Biochemist: The target is the Tat pathway signal sequence domain protein from Sphingopyxis.

Target sequence: MFLATLLLAANPVAKVPPPVTTAPRPITCSDDCISPVEAVTYASYLAPKAGIAGTFRMEVKAVGEQKGIYYLNSETDYRDRNCLTIAIPAAVMAELAEGEGLAAAEKRFKGRTIMVRGVAQRVKIAFFDDSGKPTDKYYYQVQIRIGQAAQIGPRVRQRGGFTYDGPASAQP

Starting minibinder: MVIKKISLSGKGELTEENKRKLKDAIQEANPDLRIITIQLIARLDDGDPVYLVRFRPIDSDDDDDKIISKLYYVKGNTLYQL

Co-folded model of the target and the binder:
């Protein structure tokens, strides 16, 4: 009978995911780091069809919190059209920062350069009225939503022996 | 939009063969630049790959901090610049 070569039907490959489900390793990049301006520009251009996958490098200029999600912003005003925002659930922030709440998150991140492995996607942000209901007015934001602490570097050493990543200038 | 013929294997994964084909086509279209990196950053609805390509001016040295970025995608046997 035929020695059949591989004739499997190839499934379309989904958007290139960040390697968020693999074993932890240092987040690093060099010539392949994506800047906030690039992330905003390209994610906006490809929206809504696709986001931008890769490793992003940004200075955290502002930190915010709303309803258990922490936001690291590349601009002091999160509504700045050049702002890239990293959205971090409280459970993930608890693995990253020493302590709880916005003050701990600010101590960990504000003023620091970070690298983030993920997907930058443009999202609509609704304006809310005085009663807290969403209106039909909105603006766009480009966000990277992370689900694991391993997606952010450099990591700060925690009690219990976790390894520090070096400063952003320390390369592997 | 720049149109060039290209025949990538598979779905445009960045194997050494596909990188070489992309480098050749993109370098030919950009004679005043030199390619630094090619990254597969997205796929469109049909699975068509989108590449972010970074360049420096052809005459710059490696520690020049002026980086030029362009997007490309491949559909069928054709390379397009976005």
């Amino acid at each position: 009978m035929f020695l059949a070569t591989l004739l499997l039907a190839a499934n379309p490959v989904a958007k290139v995911p960040p390697p968020v489900t693999t074993a932890p390793r240092p987040i690093t990049c060099s010539d392949d780091c994506i800047s906030p301006v690039e992330a905003v520009t390209y994610a906006s251009y490809l929206a809504p069809k696709a986001g931008i996958a890769g490793t992003f490098r940004m200075e955290v200029k502002a930190v915010g919190e709303q309803k258990g999600i922490y936001y690291l912003n590349s601009e002091t005003d999160y509504r700045d059209r050049n702002c890239l925002t990293i959205a971090i659930p409280a459970a993930v922030m608890a693995e990253l920062a020493e302590g709880e709440g916005l003050a701990a998150a600010e101590k960990r991140f504000k003023g620091r350069t970070i690298m983030v492995r993920g997907v930058a996607q443009r999202v609509k942000i609704a304006f809310f009225d005085d009663s807290g209901k969403p209106t039909d007015k909105y603006y766009y934001q480009v966000q990277i939503r992370i689900g694991q602490a391993a997606q952010i570097g450099p990591r700060v050493r925690q009690r219990g022996g976790f390894t520090y990543d070096g400063p952003a200038s320390a390369q592997p | 939009m720049v149109i060039k013929k290209i025949s990538l294997s598979g779905k445009g994964e960045l194997t050494e063969e596909n990188k070489r084909k992309l480098k050749d086509a993109i370098q030919e279209a950009n004679p005043d630049l030199r390619i630094i990196t090619i990254q597969l950053i997205a796929r469109l609805d049909d699975g068509d790959p989108v590449y972010l390509v970074r360049f420096r001016p052809i005459d710059s040295d490696d520690d020049d901090d002026k980086i030029i970025s362009k997007l490309y995608y491949v559909k069928g046997n054709t390379l397009y610049q976005l």

Structural biologist: Every structure and every effect on binding here comes from computation, with nothing measured experimentally.

Biochemist: What does L71→F do to the binder?

Structural biologist: Predicted affinity is far lower than for the starting design. L71, on the binder's fourth strand, rests against target Y42. With phenylalanine, the model finds no reliable way to place the binder. The larger, rigid ring may not fit where leucine does, so the starting design remains the current lead.

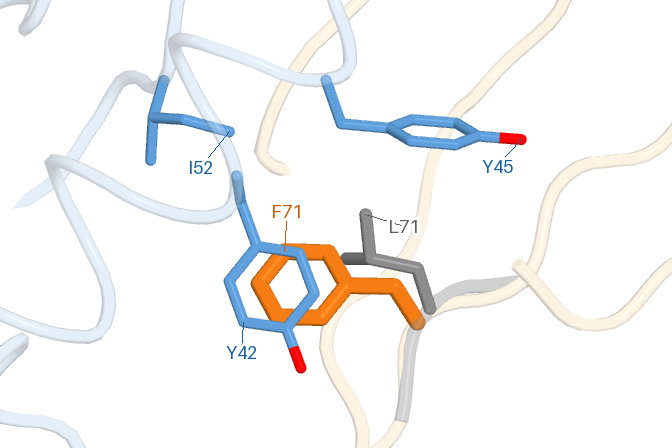
Binder L71→F near target Y42, Y45 and I52, with the old side chain gray, the new one orange and target residues blue. Here and below, any dashes link polar atoms that lie close in one sampled model; the description keeps to bonds found in a majority of the models.

Biochemist: How about L44→V, on the second strand?

Structural biologist: That mutant is predicted to bind more tightly and becomes the current lead. Leucine only grazes target L46, while the shorter valine brushes target K49 and A50. Such light contacts don't explain the gain, though valine's preference for strands may contribute.

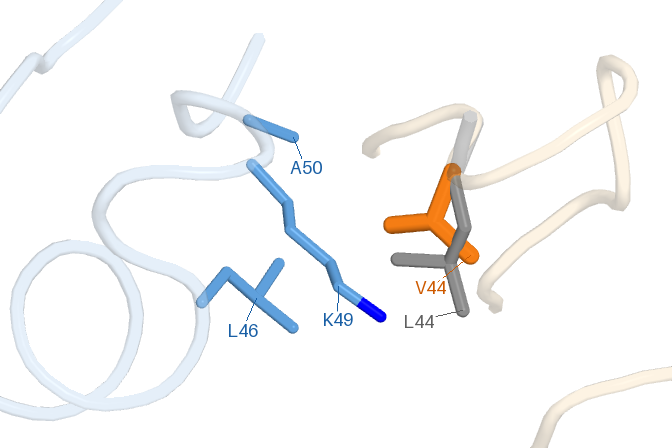
Binder L44→V beside target L46, K49 and A50.

Biochemist: What happens with G47→D, L52→I and R54→H, all on the third strand?

Structural biologist: The calculation favors them, and all three join the current lead. Position 47 has no consistent target contact before or after. L52 lies against target Y42 in the preceding lead, and isoleucine reaches both Y42 and I34.

R54 hydrogen-bonds to the backbone of target C33 and forms a salt bridge with E38. Histidine instead hydrogen-bonds to target E38 and the D31 backbone, and sits against D32 and E38. Binder S69 also gains packing with target E38 and hydrogen bonds to Y42. A compact polar ring may suit this acidic patch, but no single mutation can take the credit.

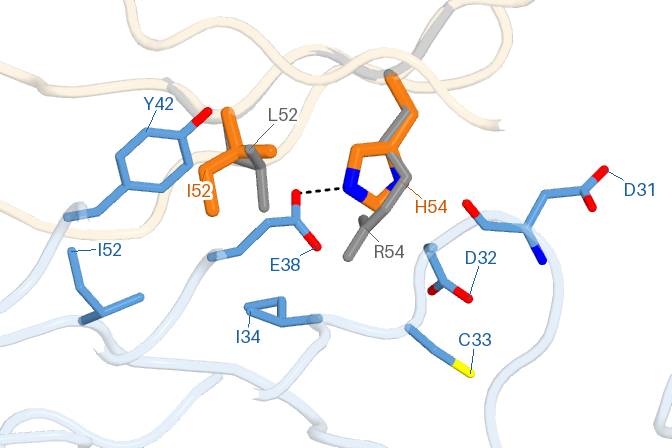
Binder R54→H and L52→I with target residues including D31, D32, I34, E38 and Y42.

Biochemist: And Q39→N together with I52→M and H54→L?

Structural biologist: This mutant is far less likely to bind, by the model, and the current lead stands. Q39, on the second strand, hydrogen-bonds to the backbone of target D32, and asparagine may be too short to do so. Methionine puts a more flexible chain by target I34 and Y42, and leucine cannot make histidine's hydrogen bonds. Any of these could matter, but there is no trustworthy mutant complex to inspect.

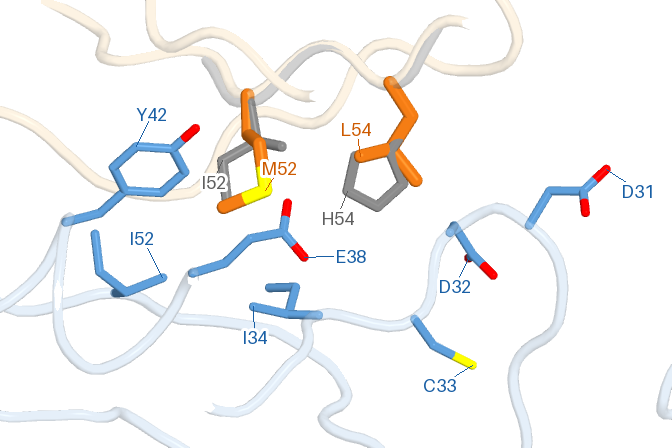
Binder H54→L and I52→M near target D31, D32, I34, E38 and Y42.

Biochemist: What comes of combining T37→E, R56→E and L71→A?

Structural biologist: It is expected to be a much weaker binder, with no settled placement on the target. In the current lead, T37 on the second strand touches target D31 and D32, and R56 on the third forms a salt bridge with D31. Glutamates there would plausibly be repelled, while alanine at 71 offers little to cover target Y42. None is kept.

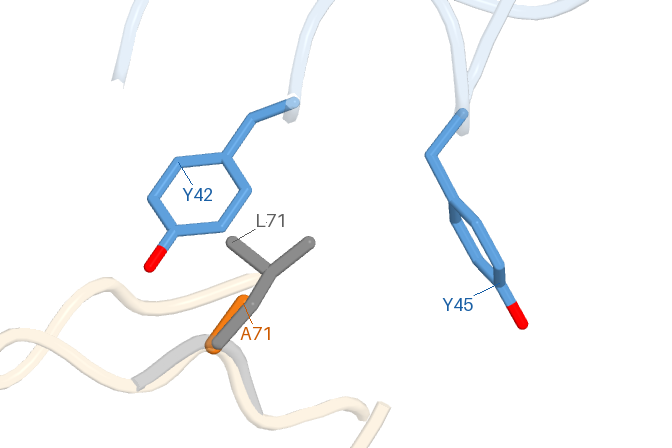
Binder L71→A alongside target Y42 and Y45.

Biochemist: How does I41→A with L82→V fare?

Structural biologist: Predicted affinity is higher, so both enter the current lead. A41, on the second strand, keeps isoleucine's contact with target I52 and its backbone-to-backbone hydrogen bond with target A53, which needs no large side chain. V82, at the binder's C-terminal end, meets target Y45 as leucine does. Smaller residues may fit more easily, but the unchanged contacts reveal neither the reason nor which mutation helps.

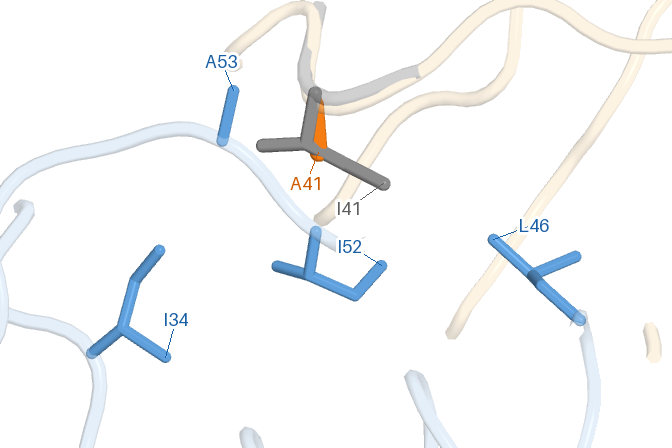
Binder I41→A among target I34, L46, I52 and A53.

Biochemist: What about V82→S?

Structural biologist: The calculation strongly disfavors it, and valine stays. V82 gives the ring of target Y45 a nonpolar partner, whereas with serine the binder's position becomes uncertain. Since this is a lone mutation, it suggests that a small polar side chain is a poor substitute in that hydrophobic contact.

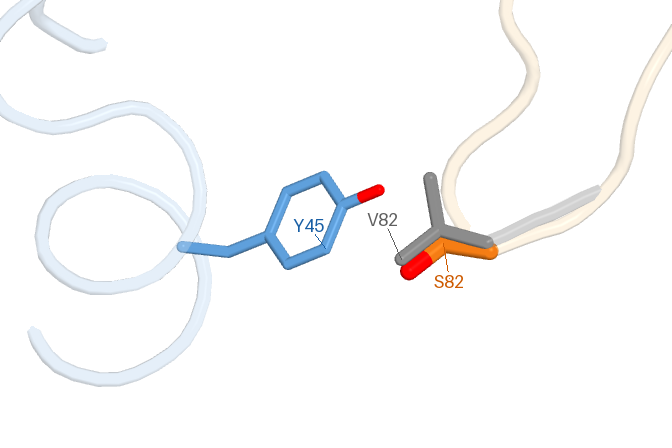
Binder V82→S next to target Y45.

Biochemist: And K70→L plus L71→V, on the fourth strand?

Structural biologist: The pair is predicted to bind far more weakly and is dropped. K70 hydrogen-bonds to target Y42 through its backbone, which leucine could in principle also do. L71 meets that tyrosine with its side chain, and valine has less reach. That casts suspicion on position 71, although the mutations come together and yield no dependable complex.

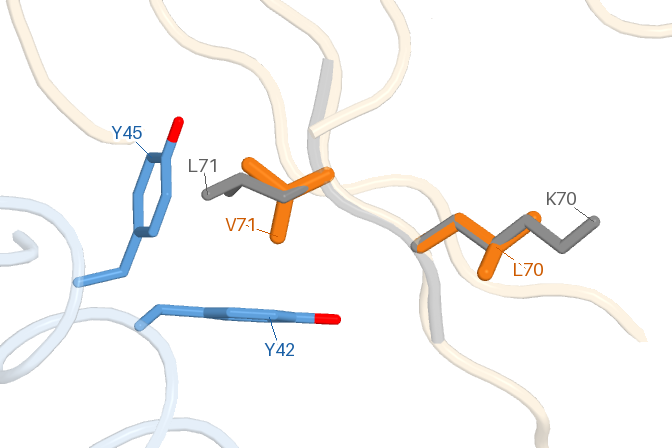
Binder L71→V and K70→L with target Y42 and Y45.

Biochemist: What does the loop mutation D45→N do?

Structural biologist: Predicted affinity drops sharply, so the current lead keeps aspartate. D45 forms a salt bridge with target K49. Asparagine is similar in size but neutral; it makes no lasting target contact, and the binder shifts position. In this setting, the charge appears to help anchor the loop.

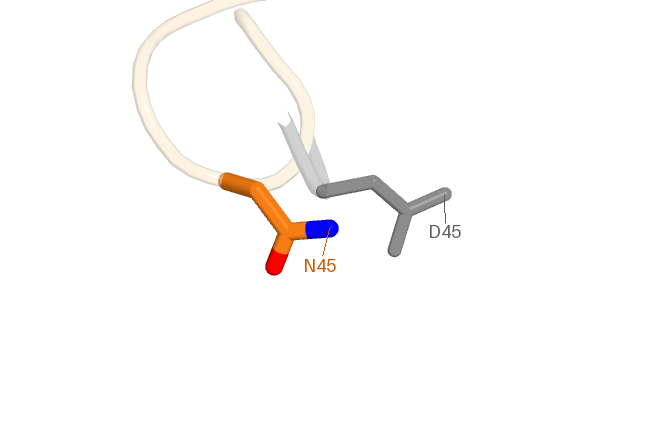
Binder D45→N, with no target residue near enough to be drawn.

Biochemist: How do I36→M, D45→S and V50→P work out?

Structural biologist: By the model, binding is much less likely, and none carries forward. I36, on the second strand, lies against target D31, D45 pairs with target K49, and V50, on the third strand, skims target L46. Serine removes the charge, proline can disrupt a strand's hydrogen bonding, and methionine changes the packing shape. Their effects can't be separated, and no credible bound arrangement emerges.

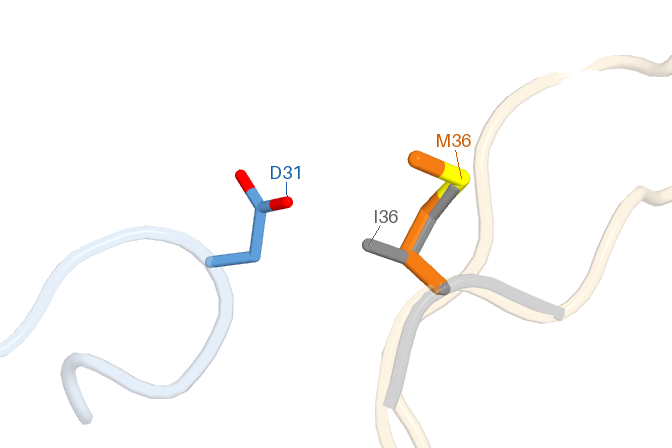
Binder I36→M beside target D31.

Biochemist: What is the prediction for D45→E?

Structural biologist: A far weaker binder is expected, leaving the current lead unchanged. Glutamate retains the salt bridge with target K49, but elsewhere binder H54 loses its hydrogen bond to the backbone of target D31. Perhaps accommodating the longer side chain disturbs the fit. Keeping the charge is evidently not enough in the model.

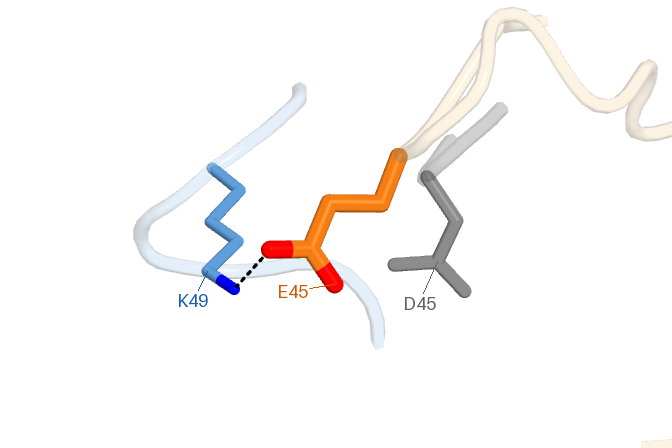
Binder D45→E and target K49.

Biochemist: And A42→P with R43→L, on the second strand?

Structural biologist: These are heavily disfavored by the calculation and are not kept. A42 lightly touches target L46, A50 and G51, and R43 just reaches A50, while the mutant can't be placed with confidence. Proline might distort the strand right beside the backbone bond between binder A41 and target A53, though leucine's share is unknown.

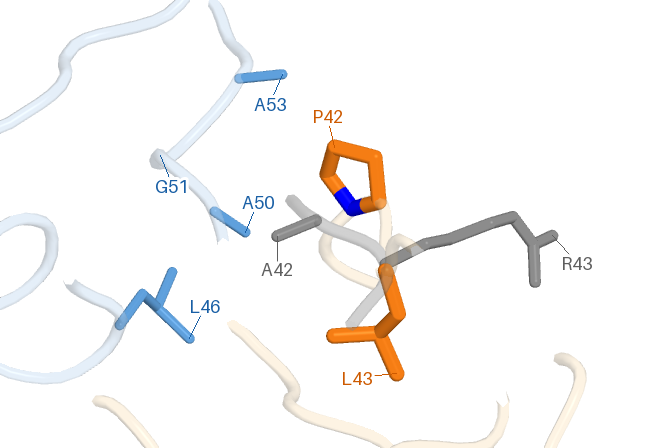
Binder A42→P and R43→L near target L46, A50, G51 and A53.

Biochemist: What about A41→Y and V44→L?

Structural biologist: Predicted affinity is much lower, with no well-defined complex, so the current lead holds. A41 sits against target I52, and V44 has only glancing contacts with target L46, K49 and A50. Restoring leucine undoes an earlier gain, but the starting design accommodates it. I therefore suspect that tyrosine is too bulky where the two backbones meet.

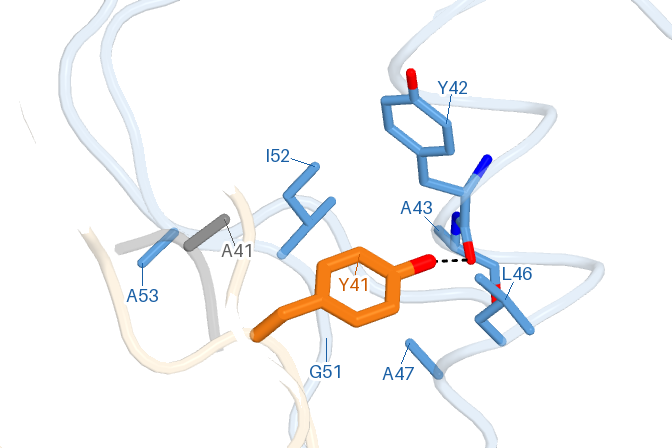
Binder A41→Y among target residues including Y42, L46, I52 and A53.

Biochemist: How does the model treat I36→P, T37→L and D45→I?

Structural biologist: It predicts far weaker binding, and all three are discarded. In the current lead, I36 and T37 both contact target D31, and T37 also hydrogen-bonds to its backbone and touches D32. Proline may bend the strand, leucine brings a greasy side chain to acidic neighbors, and isoleucine cannot form a salt bridge with target K49. These are inferences, as the mutant's placement is unresolved.

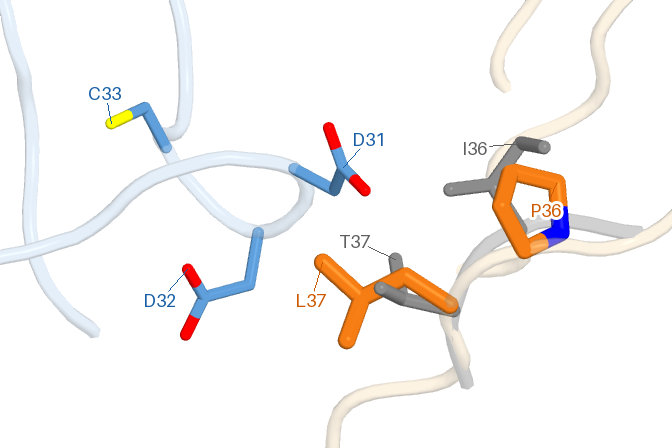
Binder T37→L and I36→P by target D31, D32 and C33.

Biochemist: What does A42→Q do by itself?

Structural biologist: The mutant is much less likely to bind, according to the model, so alanine stays. Its methyl group sits near target L46, A50 and G51, and glutamine gives no convincing complex. The likely issue is space: a residue with only light contacts may still have no room to grow.

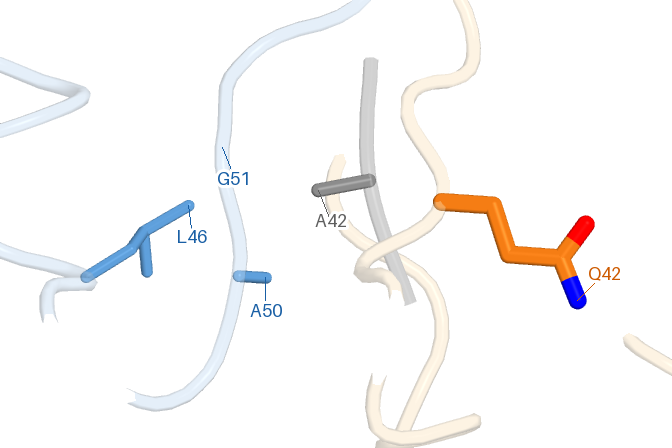
Binder A42→Q beside target L46, A50 and G51.

Biochemist: And R43→F, D45→N and V82→Y together?

Structural biologist: Predicted affinity is about the same, and the current lead is retained. F43 grazes target A50 as arginine does. N45 loses the salt bridge and only brushes target K49. Y82 keeps valine's contact with target Y45 and adds L46, while binder V44 and V50 settle against target K49 and L46, respectively. Since D45→N alone is so costly, the added nonpolar packing may be compensating, though neither aromatic residue is tested alone.

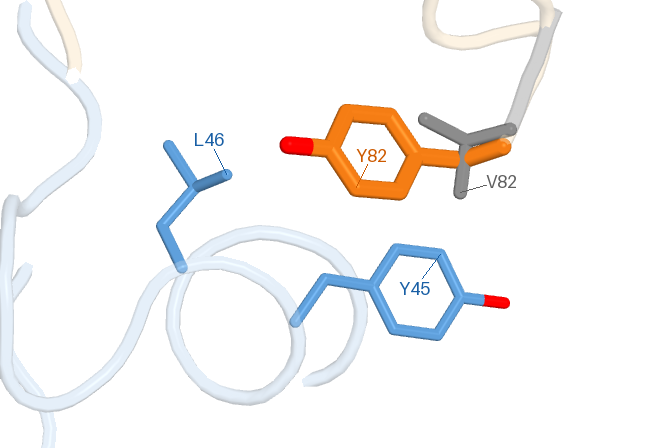
Binder V82→Y with target Y45 and L46.

Biochemist: Which design comes out best overall?

Structural biologist: The one carrying I41→A, L44→V, G47→D, L52→I, R54→H and L82→V. It is predicted to bind far more tightly than the start, and its interface is modelled with confidence.

Final sequence: MVIKKISLSGKGELTEENKRKLKDAIQEANPDLRIITIQLAARVDDDDPVYIVHFRPIDSDDDDDKIISKLYYVKGNTLYQV

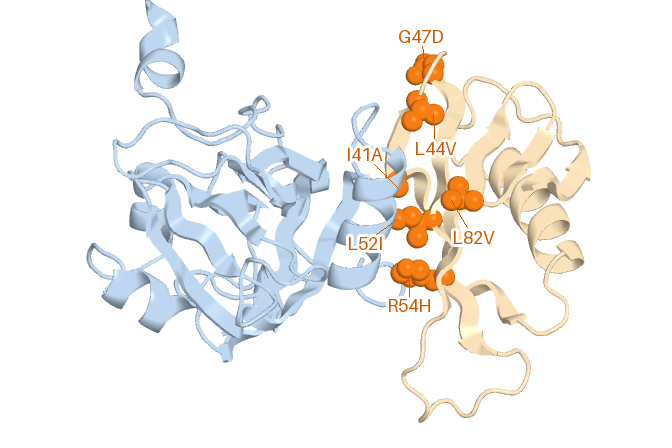
The whole final complex, with the target pale blue, the binder pale orange and side chains that differ from the start as orange spheres.

Biochemist: So what does this target want from a binder?

Structural biologist: At the target's acidic D31, D32 and E38, the predictions favor hydrogen-bonding partners: binder T37, Q39, H54 and S69, with I36 packing alongside. Over target I34, Y42 and Y45, they favor nonpolar side chains: binder I52, L71 and V82. Every mutant that replaces L71 fares far worse, while position 82 accepts leucine, valine or, in one combination, tyrosine, but not serine.

Backbone hydrogen bonds also carry the interface, from binder A41 to target A53 and from binder K70 to target Y42. The preferred second strand has small residues at 41 and 42 and valine at 44. Aspartate at 45 is the favored partner for target K49, although other changes can apparently offset its loss.

The calculations argue against phenylalanine at 71, glutamine at 42, and glutamate or asparagine alone at 45. Less certainly, because these come only in combinations, they discourage a large ring at 41, prolines in the strands, and acidic or greasy replacements for the polar residues facing the target's acidic patch.